# Nanobody mutations at the surface of a DUF1844 protein

This site on a bacterial DUF1844 domain-containing protein asks a binder to cover hydrophobic side chains while satisfying the charged groups beside them. Its helices present aromatic rings and many carboxylates, and an adjoining proline-containing loop adds a lysine. All structures and binding changes described here were computed, and none was measured experimentally.

Target sequence: MEENLFIFVVSFFTEWGWQVLGKVPNPLTGKTEKNLVLARRVIDILGMLQQKTQNNLTKDEERVISAAIAELQLNYVDEAKKERISKEGGISDNEQKESSEKTE

Starting nanobody (VHH): EVQLVESGGGVVQPGGSLRLSCAASGFTFGYFSMYWYRQAAGIERELIASIMIFGTAGYVDSVKGRFTISRDNSENTMYLQMNSLRAEDTGLYYCARLISLAPGSSSSNVDDYYYWGQGTLVTVSS

Co-folded model of the target and the binder:
Amino acid sequence: MEENLFIFVVSFFTEWGWQVLGKVPNPLTGKTEKNLVLARRVIDILGMLQQKTQNNLTKDEERVISAAIAELQLNYVDEAKKERISKEGGISDNEQKESSEKTE
Amino acid sequence: EVQLVESGGGVVQPGGSLRLSCAASGFTFGYFSMYWYRQAAGIERELIASIMIFGTAGYVDSVKGRFTISRDNSENTMYLQMNSLRAEDTGLYYCARLISLAPGSSSSNVDDYYYWGQGTLVTVSS
Repeated sequence: MEENLFIFVVSFFTEWGWQVLGKVPNPLTGKTEKNLVLARRVIDILGMLQQKTQNNLTKDEERVISAAIAELQLNYVDEAKKERISKEGGISDNEQKESSEKTE
Repeated sequence: EVQLVESGGGVVQPGGSLRLSCAASGFTFGYFSMYWYRQAAGIERELIASIMIFGTAGYVDSVKGRFTISRDNSENTMYLQMNSLRAEDTGLYYCARLISLAPGSSSSNVDDYYYWGQGTLVTVSS
């Protein structure tokens, strides 16, 4: 098999991203947990890697990192919305009916 | 195409041992963390062990000290050594790898985030 360290690095951060978005268990504890601050950081790291490798990726490499960022960002927005609604649930659940969703 | 094929399941008495194998193909094995899940009848799959790309292992509390996960990147194979088996360990054991591309929409189903093997059955009974 051909080695590709760029795909390796993208895969590493993507796996971590799913973990901190609460989509898969923490592999060390087996428990599912969310850390949206860290999830944001993971997405930002991948964005930085994409920027710094601009015009230096194969088409497959670009597709992989672009898809990873897009999918992680989609899920981050969904989880951030859930957290805002849950936080507001202790104050007012009716505010979750607001049309001002911060979705992409 | 990603393929994961488990083997080594069987029937064993309490206190016994089994070694499971997961043969992987269709991807660069050494670039991915690998996972063992198990599923008892009527229960959702549960993560039991993981092995990171550099060999760091993780275990859930119920198997710590009894199970050892390992990998051989030159053979594209992950292993699970199961010792001191208990009746509670009975179930279908799955090898798993995280997907490279997420579902097209947000999902709450953990199954959507992995490639799975077919499973190998472990039965611990007297």

Numbering is sequential along each chain and follows no antibody scheme. In the starting model, the binder's CDR1 and CDR2 loops met the target helix bearing Phe8, Phe12 and Glu15, while CDR3 reached target Lys23, Val24 and the helix bearing Glu71, Asn75 and Asp78. Each variant was made from and compared with the parent, the best design at that point. Mutations were carried forward only where stated.

## 1. F29Y+F32D+Y35N+Y114L

The combination F29Y+F32D+Y35N+Y114L was predicted to be severely damaging. In the parent's CDR1, Phe29 had no steady contact and Phe32 and Tyr35 grazed target Glu15, while Tyr114 in CDR3 rested on target Val24. The variant could not be placed reliably. Repulsion between the new aspartate and Glu15 is one possible cause.

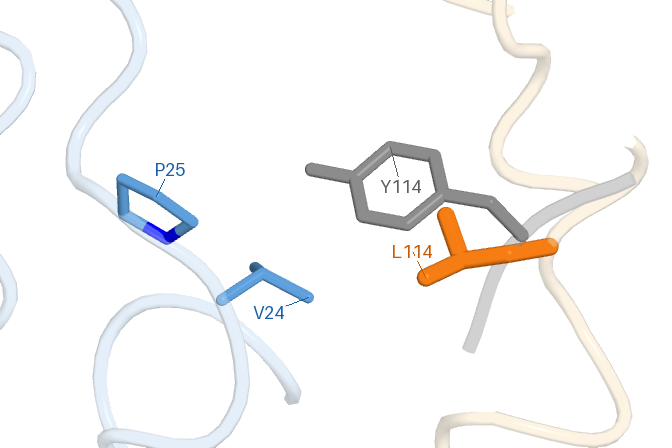
Y114L near target Val24 and Pro25, overlaid on the parent's pose, with the old side chain gray, the new one orange and target residues blue. These views use one predicted model apiece and draw its polar contacts as dashes; the text goes by what most predictions agree on, which may be fewer bonds.

## 2. G26Y+P103N+S106Y+Y113E

G26Y+P103N+S106Y+Y113E ranked far lower, and its binding mode was uncertain. Binder Gly26 and Pro103 had made no persistent contact. In CDR3, however, Ser106 had hydrogen-bonded to target Lys23, Asn75 and Asp78, and Tyr113 had lain against Trp18, Lys23 and Val24. Enlarging the serine and charging the aromatic position plausibly disrupted these anchors.

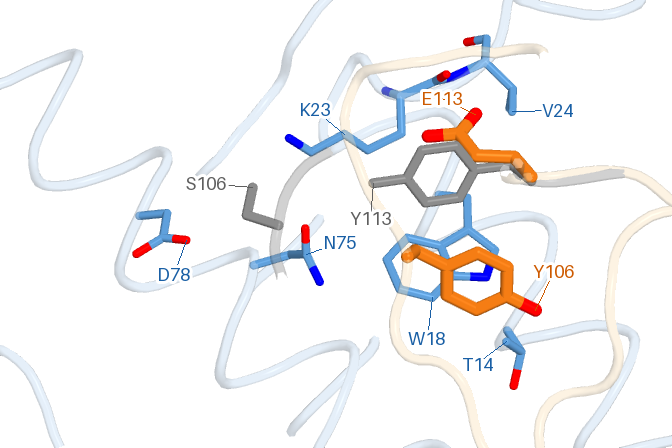
S106Y and Y113E overlaid on the parent's pose, with target Trp18, Lys23, Val24, Asn75 and Asp78.

## 3. I53Q+P103R

I53Q+P103R was predicted to bind much more tightly and became the parent. In CDR2, Gln53 kept the isoleucine's contact with target Phe8 but not Phe12. In CDR3, the backbones of Arg103 and Gly104 gained hydrogen bonds to target Glu71, although some packing was lost elsewhere. Proline lacks a backbone NH, so its removal may have let the loop engage this carboxylate, but neither mutation was tested alone.

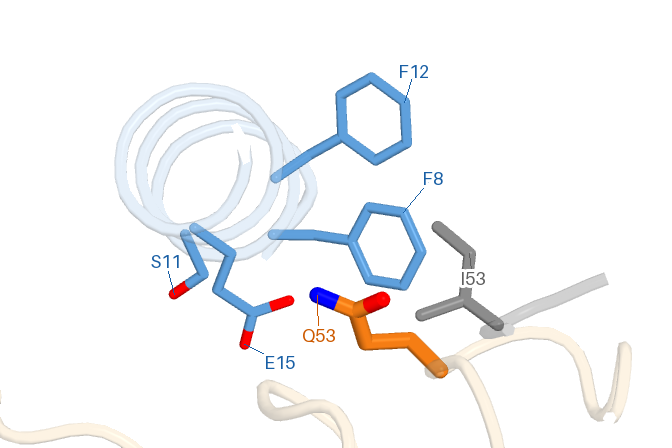
I53Q with target Phe8, Ser11, Phe12 and Glu15.

## 4. G30Y+Y31R+F32L+Y113E

The calculation strongly disfavored G30Y+Y31R+F32L+Y113E and yielded no dependable complex. Three binder rings had been removed: Tyr31 from target Asn4 and Ile7, Phe32 from Ser11, and Tyr113 from Trp18, Lys23 and Val24. Tyr113 had also hydrogen-bonded to target Asn75. Both CDR1 and CDR3 probably lost support.

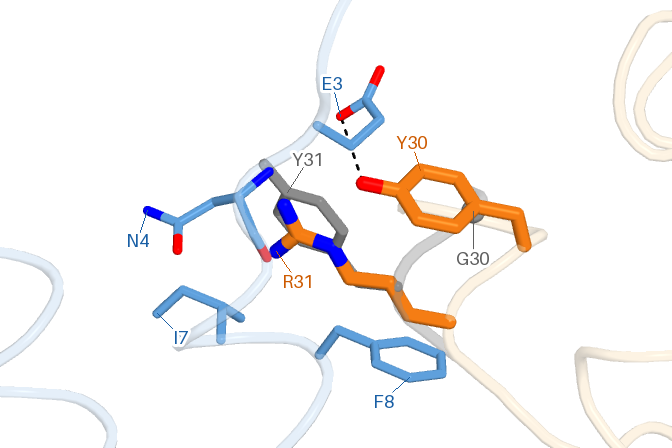
Y31R and G30Y with target Glu3, Asn4, Ile7 and Phe8.

## 5. Y35F+S50D

Y35F+S50D was predicted to be very harmful. The parent's Tyr35 had lightly touched target Glu15 and Pro27, and Ser50 in CDR2 had sat against Pro27. With no trustworthy pose for the variant, the cause is unclear, although burying a carboxylate against proline would be expected to be costly.

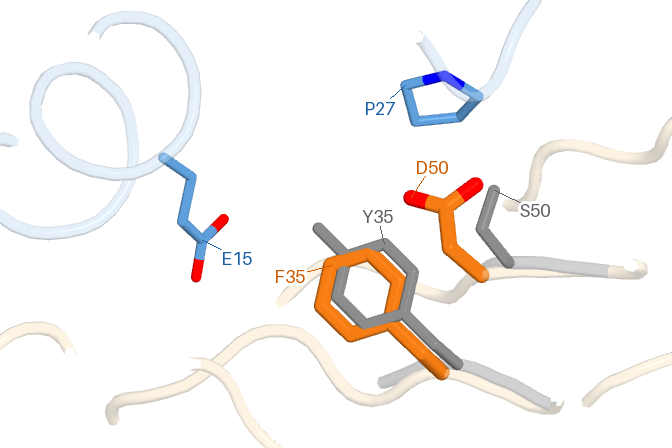
S50D and Y35F with target Glu15 and Pro27.

## 6. G30Y+Q53Y+G104V+S106L

Weaker binding was predicted for G30Y+Q53Y+G104V+S106L. Binder Tyr30 reached target Met1 and Glu3, Tyr53 stayed on Phe8, and Val104 kept the backbone bond to Glu71. Binder Leu106 packed against target Leu74, Asn75 and Asp78 but could not reproduce the serine's hydrogen bonds. That polar loss may have outweighed the added packing.

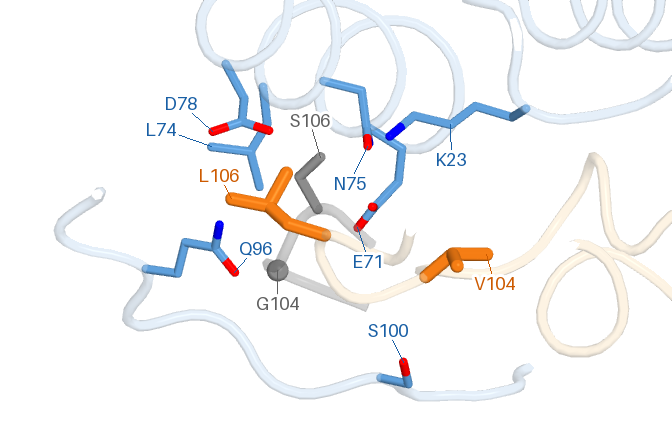
S106L and G104V with target residues including Lys23, Glu71, Leu74, Asn75 and Asp78.

## 7. G30S+Y31L+G55N+V110S

G30S+Y31L+G55N+V110S ranked higher, and all four mutations were carried forward. In CDR1, Leu31 lay against target Ile7 and Phe8, a good hydrophobic match. In CDR3, Ser110 exchanged packing on target Val24 for a hydrogen bond to the Lys23 backbone. Binder Ser30 made only glancing contacts and Asn55 no steady ones. The unchanged Gln53 also gained packing on target Phe12 and a bond to the Phe8 backbone, so the benefit may have been distributed.

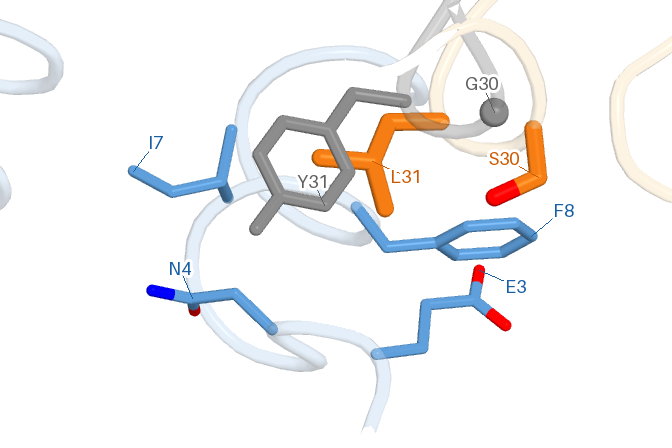
Y31L and G30S with target Glu3, Asn4, Ile7 and Phe8.

## 8. Q53I+S110V

The double reversion Q53I+S110V was predicted to bind far more weakly. Binder Ile53 touched only target Phe8, and Val110 returned to Val24. Neither side chain can form hydrogen bonds, and those to the target backbone at Phe8 and Lys23 disappeared. Their loss, or that of the Phe12 contact, could explain the decline.

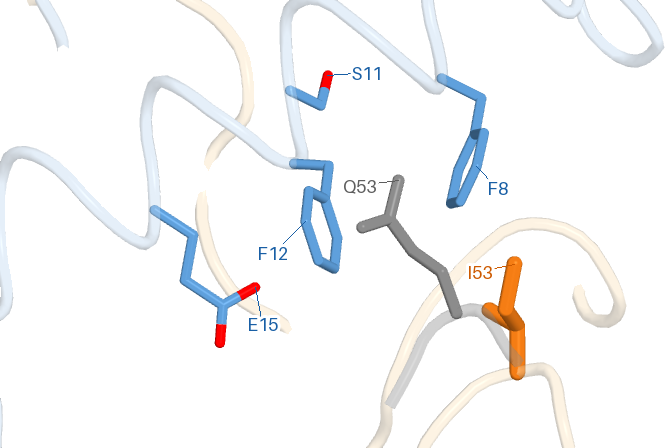
Q53I with target Phe8, Ser11, Phe12 and Glu15.

## 9. T56E+S107N

T56E+S107N was heavily disfavored by the calculation. Thr56 in CDR2 had only brushed target Leu28, whereas the backbone of Ser107 in CDR3 had bonded to Lys23. Neither replacement held a steady contact. Binder Ser106 also lost its bonds to target Lys23 and Asn75, and Gln53 its bond to Phe8, suggesting a disturbance beyond the mutated positions.

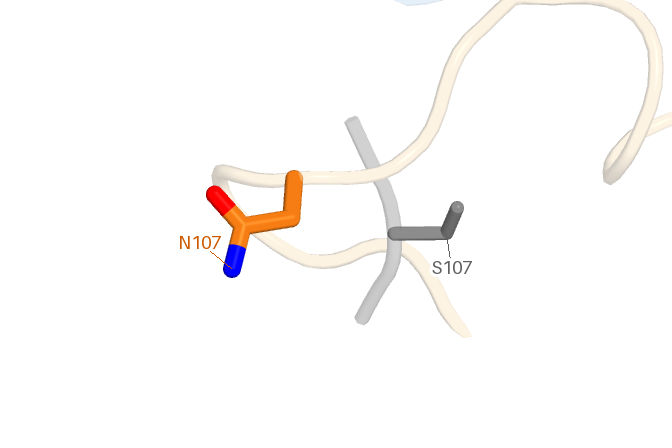
S107N, with the parent overlaid on the variant's pose and no target residue close enough to draw.

## 10. Q53Y+A102E

Q53Y+A102E ranked far below the parent. Binder Tyr53 gained a hydrogen bond to target Glu3 and still touched Phe8, but gave up Phe12 and the backbone bond. In CDR3, Ala102 had packed against target Ala67, whereas Glu102 merely skimmed Glu71. Bringing these two acids together may have added a penalty.

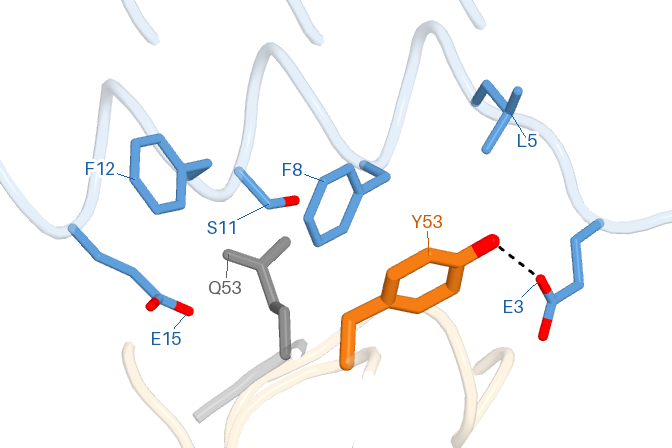
Q53Y with target residues including Glu3, Phe8 and Phe12.

## 11. F54L+R103G+S108A+Y114R

F54L+R103G+S108A+Y114R was predicted to be damaging, and the binder shifted on the target. In CDR2, both Leu54 and Gln53 lacked the parent's contact with target Phe12. In CDR3, Gly103 lost the bond to target Glu71, Ala108 made only faint contacts, and Arg114 traded Val24 packing for a bond to the Lys23 backbone. The movement makes individual effects hard to separate.

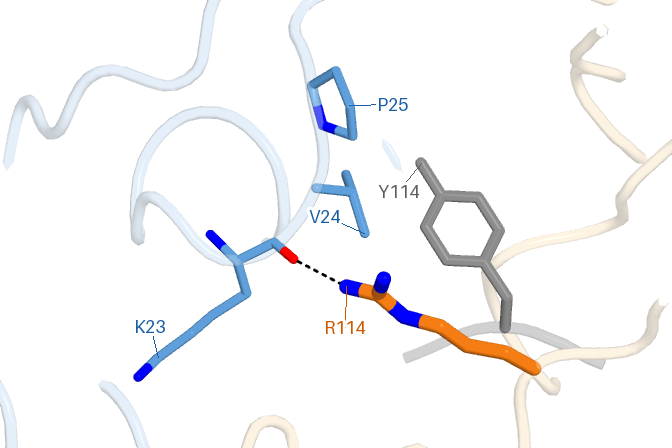
Y114R with target Lys23, Val24 and Pro25.

## 12. Y59F+R103N

Y59F+R103N was predicted to be tolerated, ranking about level with the parent, which was retained. Position 59 in CDR2 remained at the fringe of target Pro27 and Leu28. Binder Asn103 lost the backbone bond to target Glu71 without evident cost, suggesting that neither this bond nor the arginine's charge was essential.

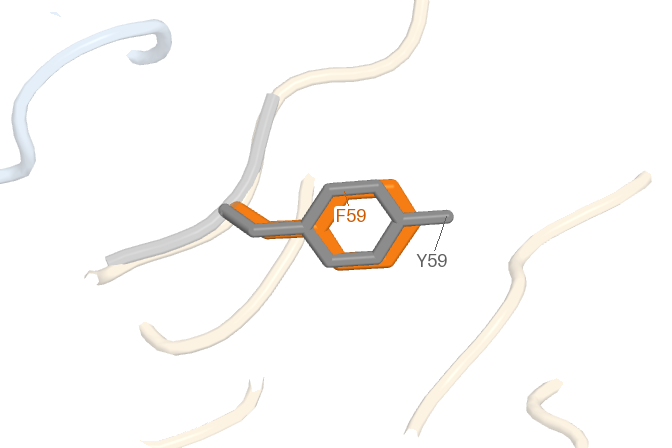
Y59F, with no target residue close enough to draw.

## 13. M52L+S108D

The calculation favored M52L+S108D, which became the parent. In CDR2, Leu52 extended the methionine's contact with target Pro27 to Leu28. In CDR3, where Ser108 had lacked a steady partner, Asp108 formed salt bridges with target Lys23 and Lys82, plausibly offsetting repulsion from nearby Glu79. Binder Gln53 also gained a bond to the target's Phe12 backbone. Either mutation, or both, could account for the gain.

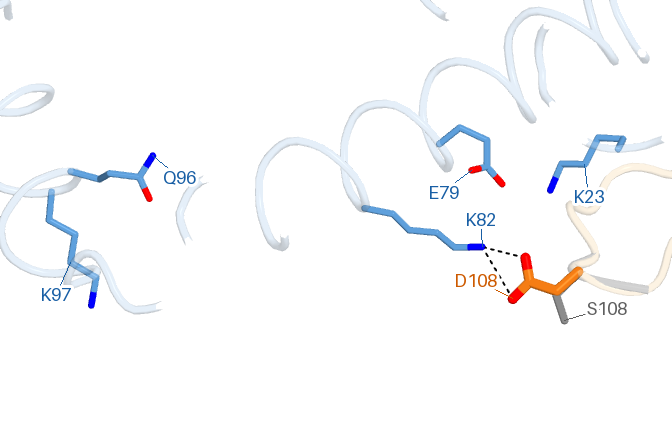
S108D with target residues including Lys23, Glu79 and Lys82.

## 14. L31E+S100N+A102K+Y113N

L31E+S100N+A102K+Y113N was predicted to bind more weakly. Binder Glu31 bonded to the backbone of target Asn4 but left Phe8. Binder Asn113 engaged target Val24 and the Lys23 backbone but lost Trp18 and Asn75, while Asn100 and Lys102 in the same loop made only marginal contacts. Poorer coverage of the target's aromatic rings may have contributed.

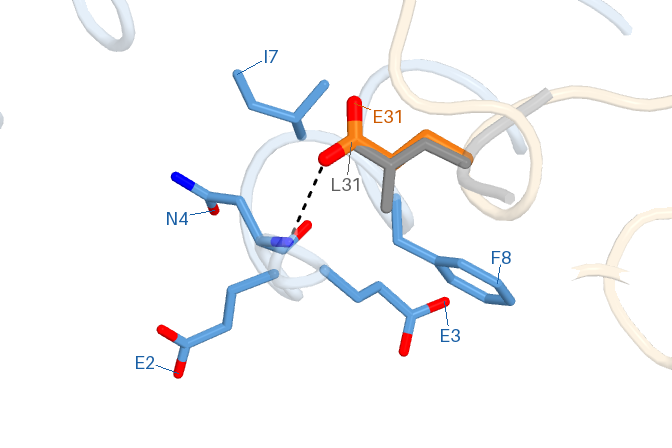
L31E with target Glu2, Glu3, Asn4, Ile7 and Phe8.

## 15. Q53Y+L98N+A102N+S106N

Q53Y+L98N+A102N+S106N ranked much lower. Binder Tyr53 covered target Phe8 and Phe12 without bonding to their backbone. In CDR3, Asn98 lost target Val24, Asn102 scarcely reached Glu71, and Asn106 touched Leu74 instead of bonding to Lys23, Asn75 and Asp78. The loop's backbone bonds to Glu71 also vanished. Polarity alone apparently could not reproduce the fit of Ser106.

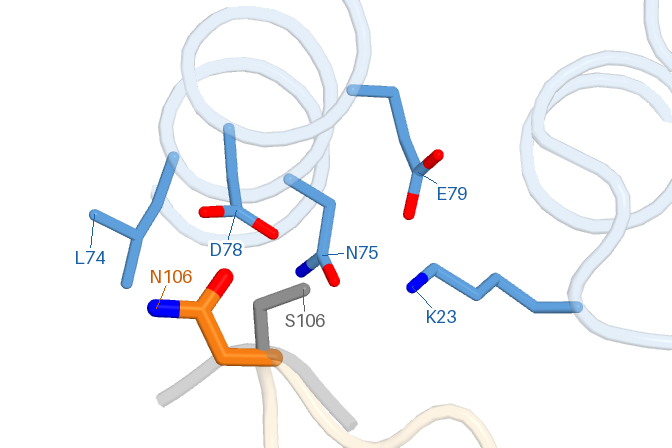
S106N with target Lys23, Leu74, Asn75, Asp78 and Glu79.

## 16. L31E+S50Q+S106G+Y114F

L31E+S50Q+S106G+Y114F was predicted to be highly damaging. Binder Glu31 retained only target Ile7, and Gln50 bonded to Glu15 in place of the Pro27 backbone. Binder Gly106 had no hydroxyl to sustain the serine's hydrogen bonds. Phe114 preserved the contact with target Val24, making the other three mutations likelier causes.

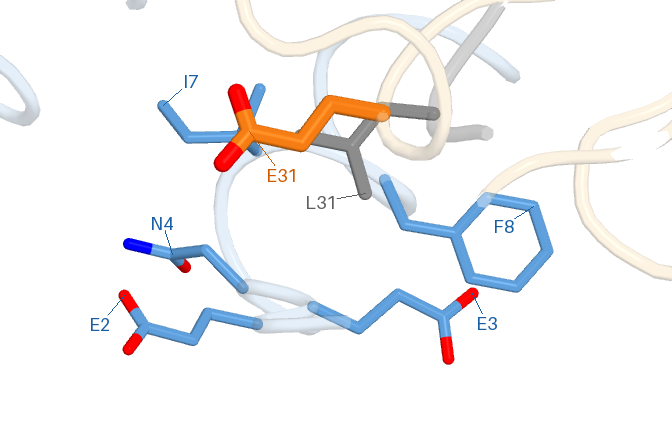
L31E with target residues including Asn4, Ile7 and Phe8.

## 17. S33R+L52F

S33R+L52F was disfavored by the calculation. In CDR1, Arg33 replaced the serine's hydrogen bonds to target Glu15 with a salt bridge. Binder Phe52 left target Pro27 and Leu28 for Phe8 and Phe12, while its neighbor Gln53 lost its backbone bonds and Phe12 packing. The larger side chains may have crowded an already well-fitted region.

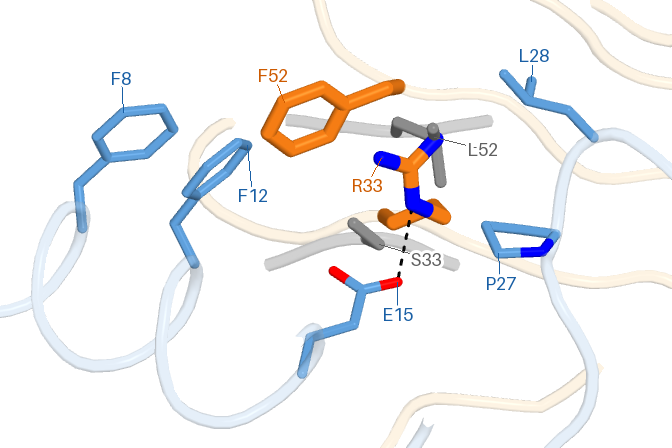
L52F and S33R with target Phe8, Phe12, Glu15, Pro27 and Leu28.

## 18. Q53I+L98I

Much weaker binding was predicted for Q53I+L98I. In CDR3, Ile98 kept target Glu15 and Val24 and added Trp18. Binder Ile53 again touched only target Phe8, losing Phe12 and the backbone bonds. The resemblance to variant 8 points to isoleucine at position 53, although neither variant isolated it.

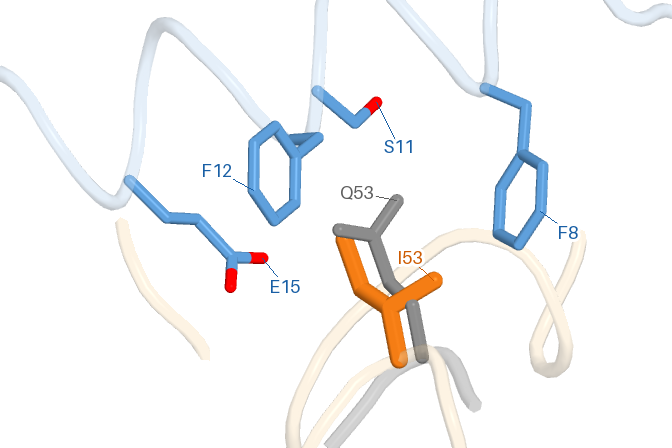
Q53I beside target Phe8, Ser11, Phe12 and Glu15.

## 19. Q53L+L101Y

Q53L+L101Y was predicted to be harmless but offered no clear gain, so the parent stayed. Position 101 in CDR3 remained peripheral. Binder Leu53 made no hydrogen bonds, yet packed against target Phe8, Ser11 and Phe12. Shape may therefore matter more here than polarity: leucine and glutamine both lack the β-branch of isoleucine and the bulky ring of tyrosine.

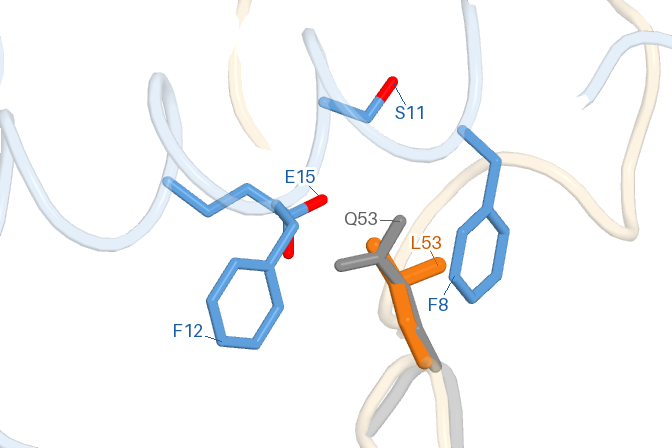
Q53L with target Phe8, Ser11, Phe12 and Glu15.

## Final design and preferences of the site

Variant 13 was the best design overall and ranked far above the start, with a confidently predicted interface. It carried G30S+Y31L+M52L+I53Q+G55N+P103R+S108D+V110S.

Final sequence: EVQLVESGGGVVQPGGSLRLSCAASGFTFSLFSMYWYRQAAGIERELIASILQFNTAGYVDSVKGRFTISRDNSENTMYLQMNSLRAEDTGLYYCARLISLARGSSSDNSDDYYYWGQGTLVTVSS

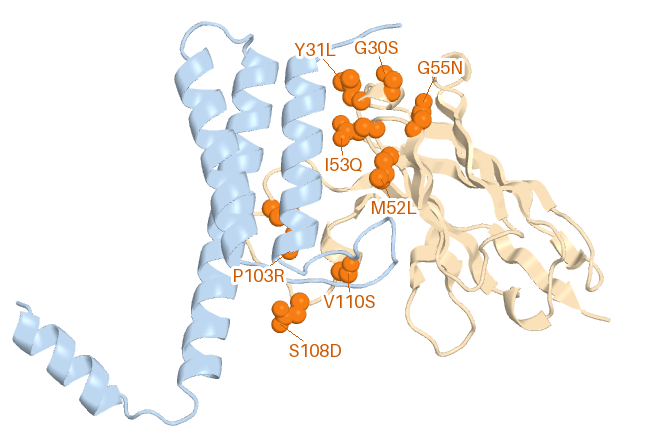
The final complex, with the target pale blue, the binder pale orange and side chains that differ from the start shown as orange spheres.

Around target Phe8 and Phe12, the predictions favored close packing by binder Leu31, Phe54 and a glutamine or leucine at position 53. Alongside, they favored small hydrogen-bonding serines at 33 and 50, facing target Glu15 and Pro27, and a leucine at 52 against Pro27 and Leu28. Binder Leu98, Tyr113 and Tyr114 supplied hydrophobic cover around target Trp18 and Val24.

On the polar side, the favored CDR3 offered backbone hydrogen bonds to target Glu71 and surrounded Lys23 with short polar residues. Binder Ser106 linked that lysine to target Asn75 and Asp78, Ser107 and Ser110 added hydrogen bonds to it, and Asp108 paired with both it and Lys82.

Because mutations always came in groups, these preferences remain inferences. The predictions argued against isoleucine or tyrosine at 53, replacing Ser106 or Tyr113, charge at 31, and added bulk at 33, 50 or 52. New contacts often failed to compensate when they came at the expense of packing on the target's rings or of the serine network around Lys23.